Editing a nanobody against an Arm DNA-binding domain

The surface covered by the binder was a stretch of helix, flanked by a short strand and a loop, on an Arm DNA-binding domain-containing protein from Pseudomonadota. All structures and binding effects described here were predicted by computation, and none was measured.

Target sequence: MPLTNVEIKSAQPREKEYVMSDGAGLVVLIKPGGAKLWRYRYSMNGKKQKLSLGSYPEISLAQARVRAADARAKLAQGISPVRLS

Starting nanobody: QVQLVESGGGLVQAGDSLRLSCAASGRTSLLAIVAWFRQAPGKEREFVAAITLFLGTTYYADSVRGRFTISKDNAKNTVNLRMNSLKSEDTAIYYCAASPEPPARLRFRESAFKYWGQGTQVTVSS

A model of the two together, with the target as the first chain:
């Protein structure tokens, strides 16, 4: 099930960090200290990778989905979705 | 609500270069992708180039690959199209378009873009 903004806003820290999945590789990582970090998880060359997409709530759920879609499109071209500086 | 304004069009000779700019204003933080389309008289609007706004991934129509370069300037909130080695068949009205989502299957059809500028004329004389 895709995430809702209410679910993310209400998510509480735990002793260990955990993820909540939106689908298609997008997760939000909830840190023990309360930080909520967007990640795009993917596989490349048989190895699991992750890309930071920013922090909730500065980057909203809608914006995180946009960033994940960008990364997914680049991966579909066979190129690592590394952010350009 | 997003507003797009193109600039930089004009009359040039074949072989010349020209730089178009697309200035975006309003709720631009929700945009995923910006594209240039063009429409010659009596023809359908066709895709030219696109750039994604988070990673800067670029896409080009085959007819312009190697001659045109799309880029973005995050500080000015603009997307630019540098057009080199212009040909008479590049004559068209050029439109800036933007969308909150990349097109499905990366098919850059005009129906996939939600916001459009007014267009800027590029005329290439032989």

Residues are numbered sequentially along each chain, without an antibody numbering scheme. Every edit was to the binder, whose three recognition loops are CDR1, CDR2 and CDR3.

Variant 1. S29D changed a CDR1 serine that grazed target Q63. It outperformed the starting design in silico and became the running best. The aspartate touched Q63 just as lightly, so the contacts left the gain unexplained.

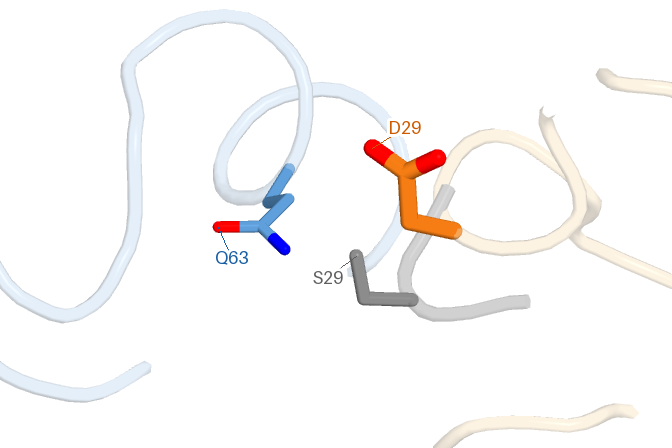
S29D near target Q63, with the old side chain gray, the new one orange and target residues blue. Here and below, any dashes link polar atoms that lie close in one sampled model; the text follows the consensus of the predictions, so the two can differ.

Variant 2. F54L+L106Y replaced a CDR2 phenylalanine lying against target L53, R67 and D70, and a CDR3 leucine against target Q77. The pair underperformed the running best by far in silico. No reliable binding pose emerged; leucine may have covered less surface than the ring, but neither edit was isolated.

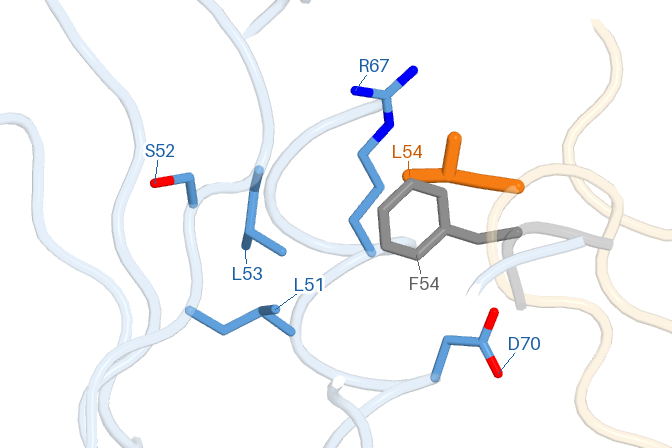
F54L with target L53, R67 and D70.

Variant 3. L31Q+T52S+L55D+Y59R altered L31, which brushed target V66, and three CDR2 residues. T52 and Y59 had hydrogen-bonded to target D70 and Q77 respectively, while L55 nestled among target D70, A71, K74 and P81. In silico, the variant underperformed heavily. Its placement was uncertain, perhaps because aspartate brought negative charge into a largely nonpolar site beside D70.

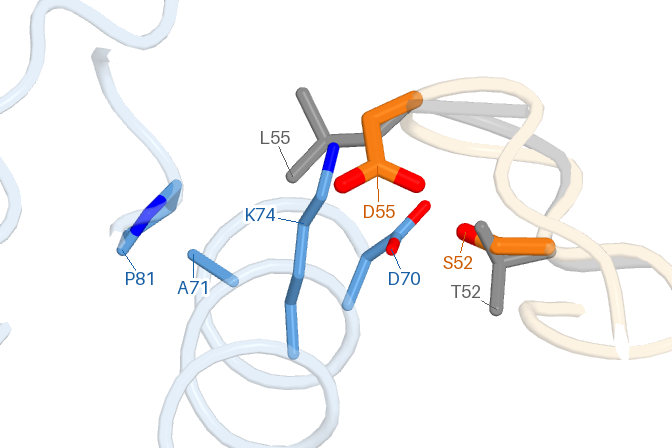
L55D and T52S laid onto the earlier pose, with target D70, A71, K74 and P81.

Variant 4. L30G+T52V+L55R+Y59W changed the same CDR2 residues, plus L30, which rested on target A62. It underperformed severely in silico, with no dependable pose. Valine lacked the hydroxyl that had bonded to target D70, and arginine probably fitted the leucine's site poorly, though the edits could not be separated.

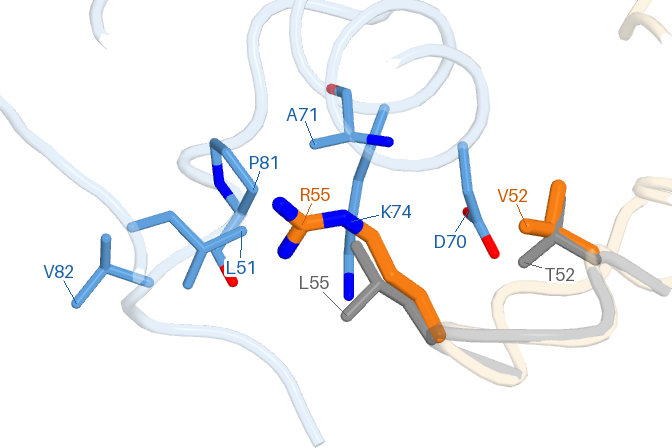
L55R and T52V laid onto the earlier pose, with target L51, D70, A71, K74 and P81.

Variant 5. P102L replaced a CDR3 proline that sat against target A69 and A73. It roughly matched the running best in silico and was not kept. Leucine only skimmed target A69, D70 and A73, apparently adding no useful packing.

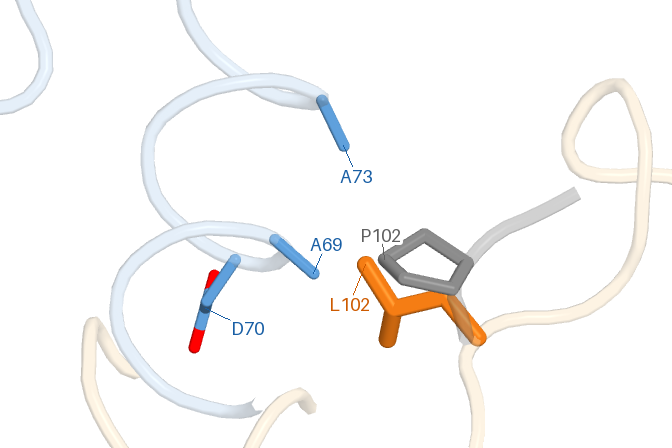
P102L with target A69, D70 and A73.

Variant 6. T52K+F54K put lysines in place of the threonine bonded to target D70 and the ring against target L53, R67 and D70. The result underperformed by a wide margin in silico and could not be placed reliably. Any attraction to D70 was plausibly outweighed by lost fit and repulsion from R67.

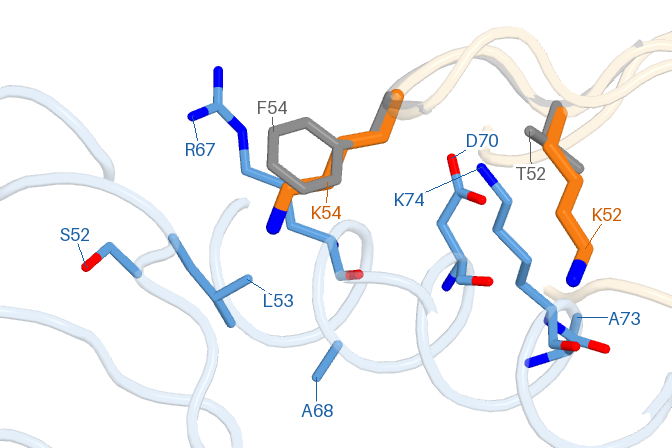
F54K and T52K laid onto the earlier pose, with target L53, R67, D70 and K74.

Variant 7. L31K+A32V changed two CDR1 residues that grazed target V66, with A32 also brushing target D70. This variant underperformed in silico. V32 and binder P102 settled against V66, and binder T57 bonded to D70, but K31 made no lasting contact. Binder F54 lost D70 and L30 lost target A62, losses that may have outweighed the gains.

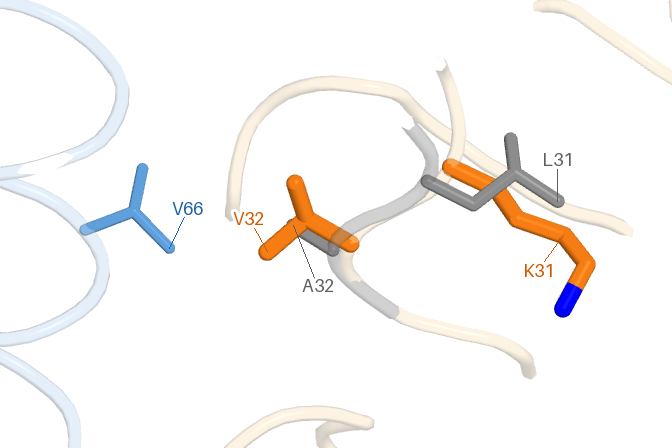
A32V and L31K by target V66, with the old binder laid onto the new pose.

Variant 8. T58L+L106W replaced a CDR2 threonine without persistent target contact and the leucine against target Q77. It outperformed the running best in silico and took its place. W106 lay against target D70 and A73, and L58 brushed Q77. Binder L55 gained target L51 and a backbone hydrogen bond to target K74, while T57 bonded to D70. Binder F54 and L30 lost the same contacts as in variant 7, so the broad tryptophan and better seating of L55 were plausible advantages.

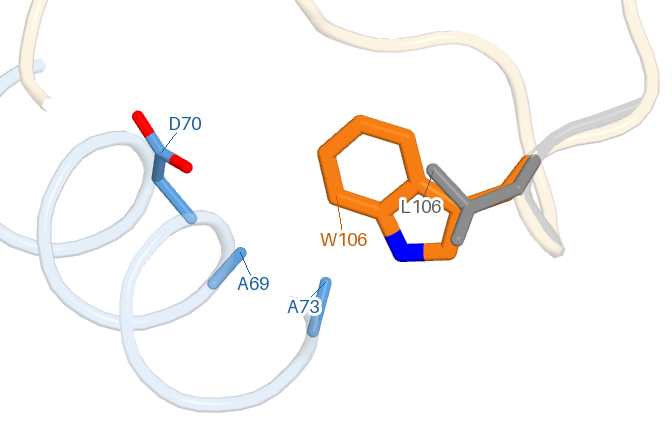
L106W with target A69, D70 and A73, the old binder laid onto the new pose.

Variant 9. L58D made the leucine that brushed target Q77 acidic. In silico it underperformed. The light contact remained, so the contacts offered no explanation, though a charge may have been unwelcome there.

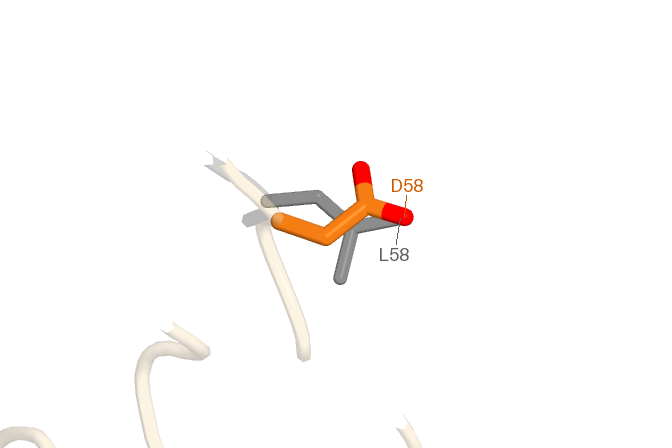
L58D, with no target residue close enough to be drawn.

Variant 10. W106G removed the side chain lying against target D70 and A73. The edit underperformed in silico. Glycine only grazed target Q77; binder L55 lost target L51 and its bond to K74, and P102 lost target V66. Binder L30 and F54 recovered earlier contacts, suggesting that tryptophan had held the whole binder in a more favorable position.

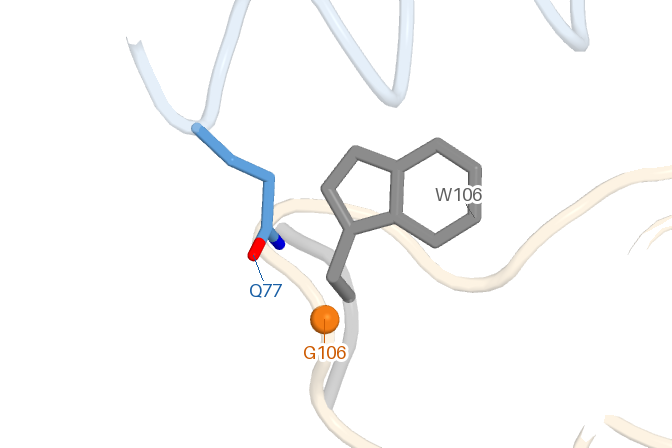
W106G by target Q77, with the old binder laid onto the new pose.

Variant 11. L30H+L55H changed L30, now just brushing target Q63, and L55, surrounded by target L51, D70, A71, K74, P81 and R83. The pair underperformed greatly in silico, leaving the pose unresolved. A polar ring in the enclosed leucine site seemed the likelier cause.

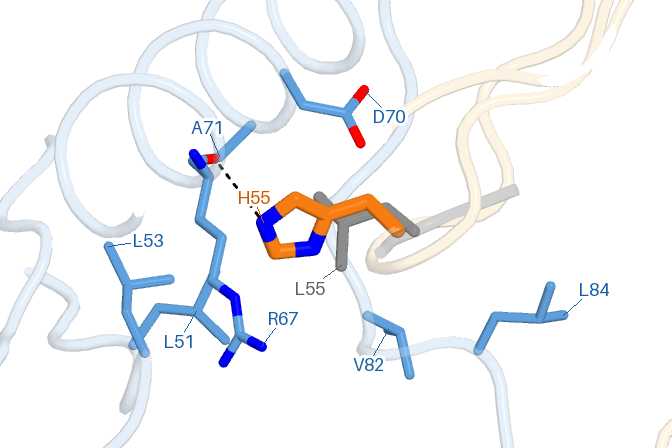
L55H with target L51, D70, A71 and V82.

Variant 12. F54Y+T57L altered the ring against target L53, R67 and R83, and the threonine that bonded to target D70 and touched K74. A large underperformance followed in silico, with no trustworthy pose. Leucine could not supply the side-chain hydrogen bond, and tyrosine's hydroxyl may have lacked room.

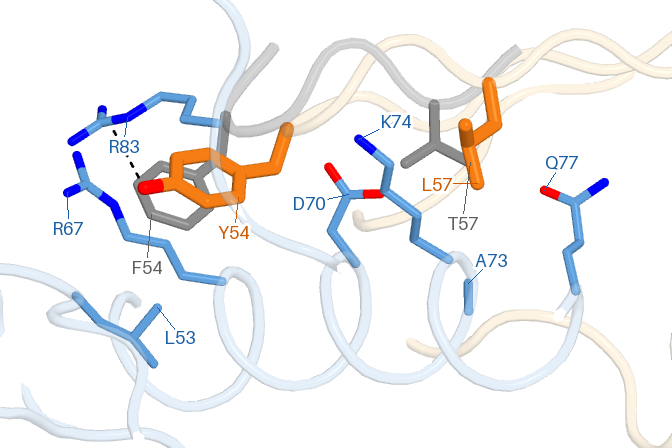
F54Y and T57L with target L53, R67, D70, K74 and R83.

Variant 13. L30G+Y59H+P100T+P102L changed three residues in light contact (L30 with target Q63, Y59 with target A73 and Q77, P100 with target V66), plus P102, which rested on V66. Together they outperformed the running best in silico and were carried forward. L102 spanned target V66 and A69, H59 and T100 stayed peripheral, G30 made no lasting contact, and binder W106 lost target D70. Added nonpolar packing may have helped, but P102L alone had been neutral in an earlier background, so no single edit earned the credit.

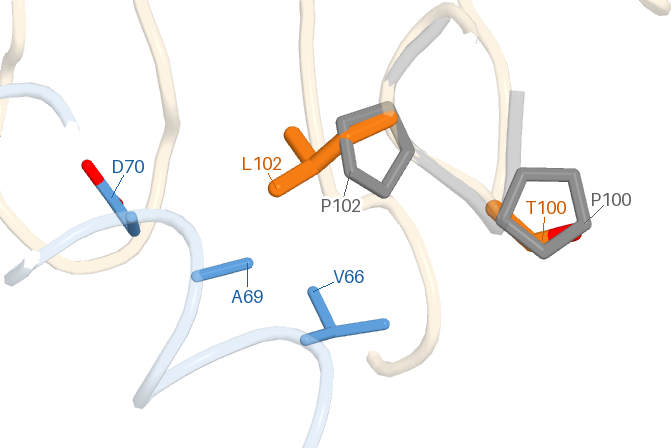
P102L and P100T with target V66, A69 and D70.

Variant 14. F54Y+G56V+L58I+L102K altered the ring against target L53, R67 and R83, and a CDR2 glycine skimming target D70, K74 and L84. It also changed L58, now backbone-bonded to target Q77, and L102 on target V66 and A69. It underperformed badly in silico and yielded no credible pose. Possible causes included crowding at 54 or 56 and a charge facing nonpolar surface at 102.

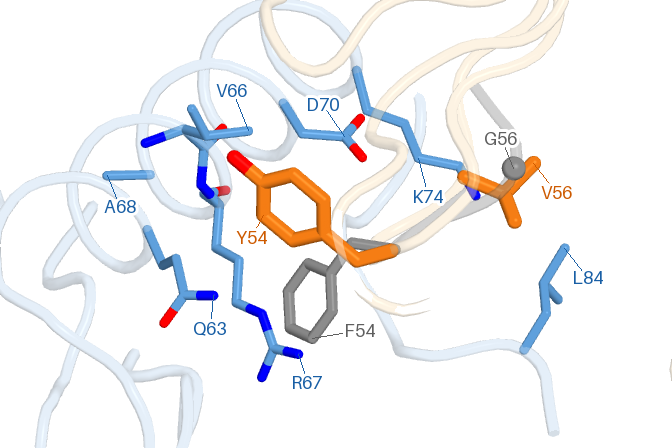
F54Y and G56V laid onto the earlier pose, with target R67, D70, K74 and L84.

Variant 15. G56E+T57I replaced that glycine and the threonine that bonded to target D70 while lying against A73 and K74. In silico, this underperformed by far, and the pose was indeterminate. Losing the hydroxyl while adding an acid near D70 was a plausible reason.

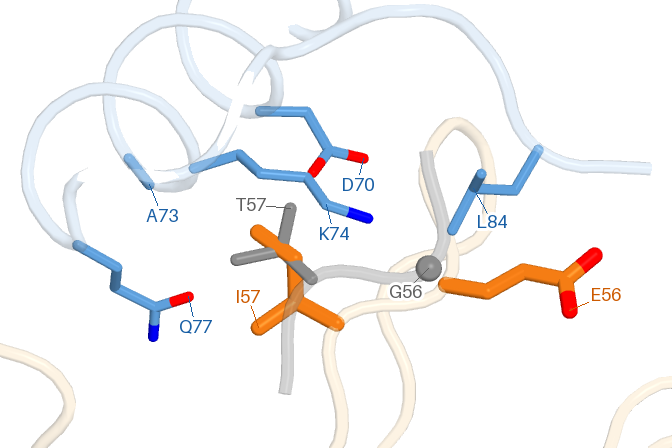
T57I and G56E with target D70, A73, K74 and L84.

Variant 16. F54D alone replaced the ring against target L53, R67 and R83. It underperformed sharply in silico. Aspartate kept R67 and formed a salt bridge with R83, but lost L53 and approached the like charge of target D70. Binder L55 also lost target P81, while L102 gained D70. The salt bridge apparently could not repay the repulsion and lost packing.

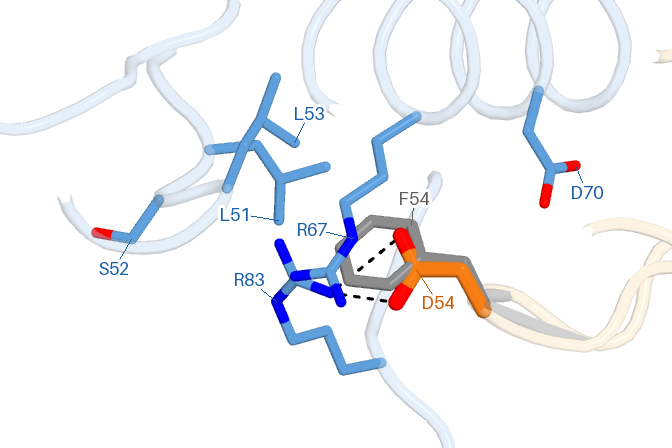
F54D with target L53, R67, D70 and R83.

Variant 17. D29S+W106L+E110D+K114Y changed the tryptophan against target A73 and three residues without lasting contacts, D29 in CDR1 and E110 and K114 in CDR3. The combination underperformed in silico. L106 kept A73, S29 grazed target Q63, D110 and Y114 stayed clear, and binder L102 traded target V66 for D70. The smaller residue at 106 may have let CDR3 shift, though reversing S29D could also have mattered.

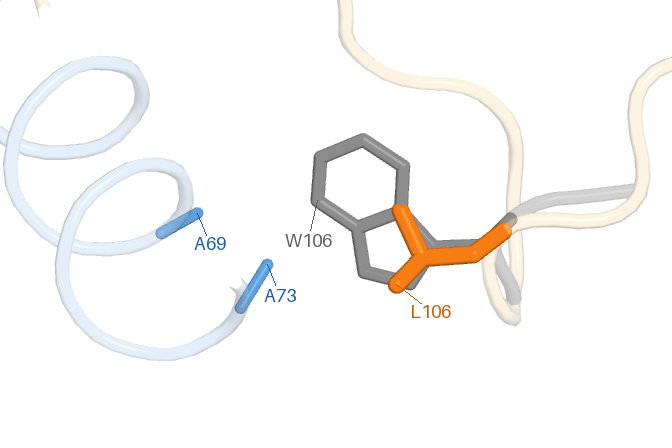
W106L with target A69 and A73.

Variant 18. L58T+W106L replaced the leucine backbone-bonded to target Q77 and the tryptophan against target A73, restoring both starting residues. It underperformed by a large margin in silico. L106 kept A73, but T58 merely brushed Q77, binder L55 lost target L51, and L102 again traded target V66 for D70. The original pair of edits had probably helped seat both loops.

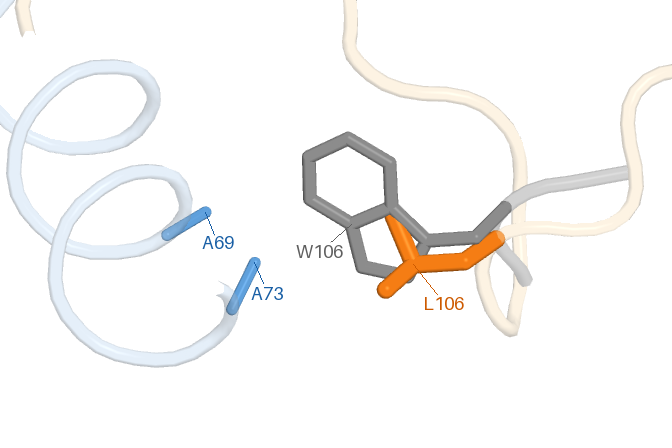
W106L beside target A69 and A73.

The overall best was variant 13, carrying S29D+L30G+T58L+Y59H+P100T+P102L+L106W. It far outperformed the starting design in silico, with a confidently predicted interface.

Final sequence: QVQLVESGGGLVQAGDSLRLSCAASGRTDGLAIVAWFRQAPGKEREFVAAITLFLGTLHYADSVRGRFTISKDNAKNTVNLRMNSLKSEDTAIYYCAASTELPARWRFRESAFKYWGQGTQVTVSS

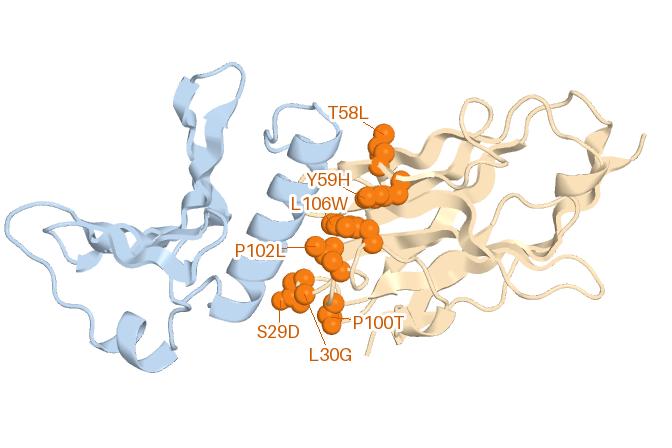
The final complex, with the target pale blue, the binder pale orange and side chains differing from the start as orange spheres.

The predictions favored a CDR2 organized around target D70, with hydrogen bonds from binder T52, T57 and the backbone of L55. They favored phenylalanine at binder 54, against target L53, R67 and R83, and leucine at 55, among target L51, A71 and P81. Every variant altering 52, 54, 55, 56 or 57 fared far worse, although only F54D was tested alone.

Around that core, the predictions favored nonpolar side chains: leucine at binder 58 near target Q77, tryptophan at 106 over target A73 and, less certainly, leucine at 102 over target V66 and A69. They argued against shrinking 106, giving up the hydroxyls at 52 and 57, or placing charges at 54, 55 or 58, even where a salt bridge was available.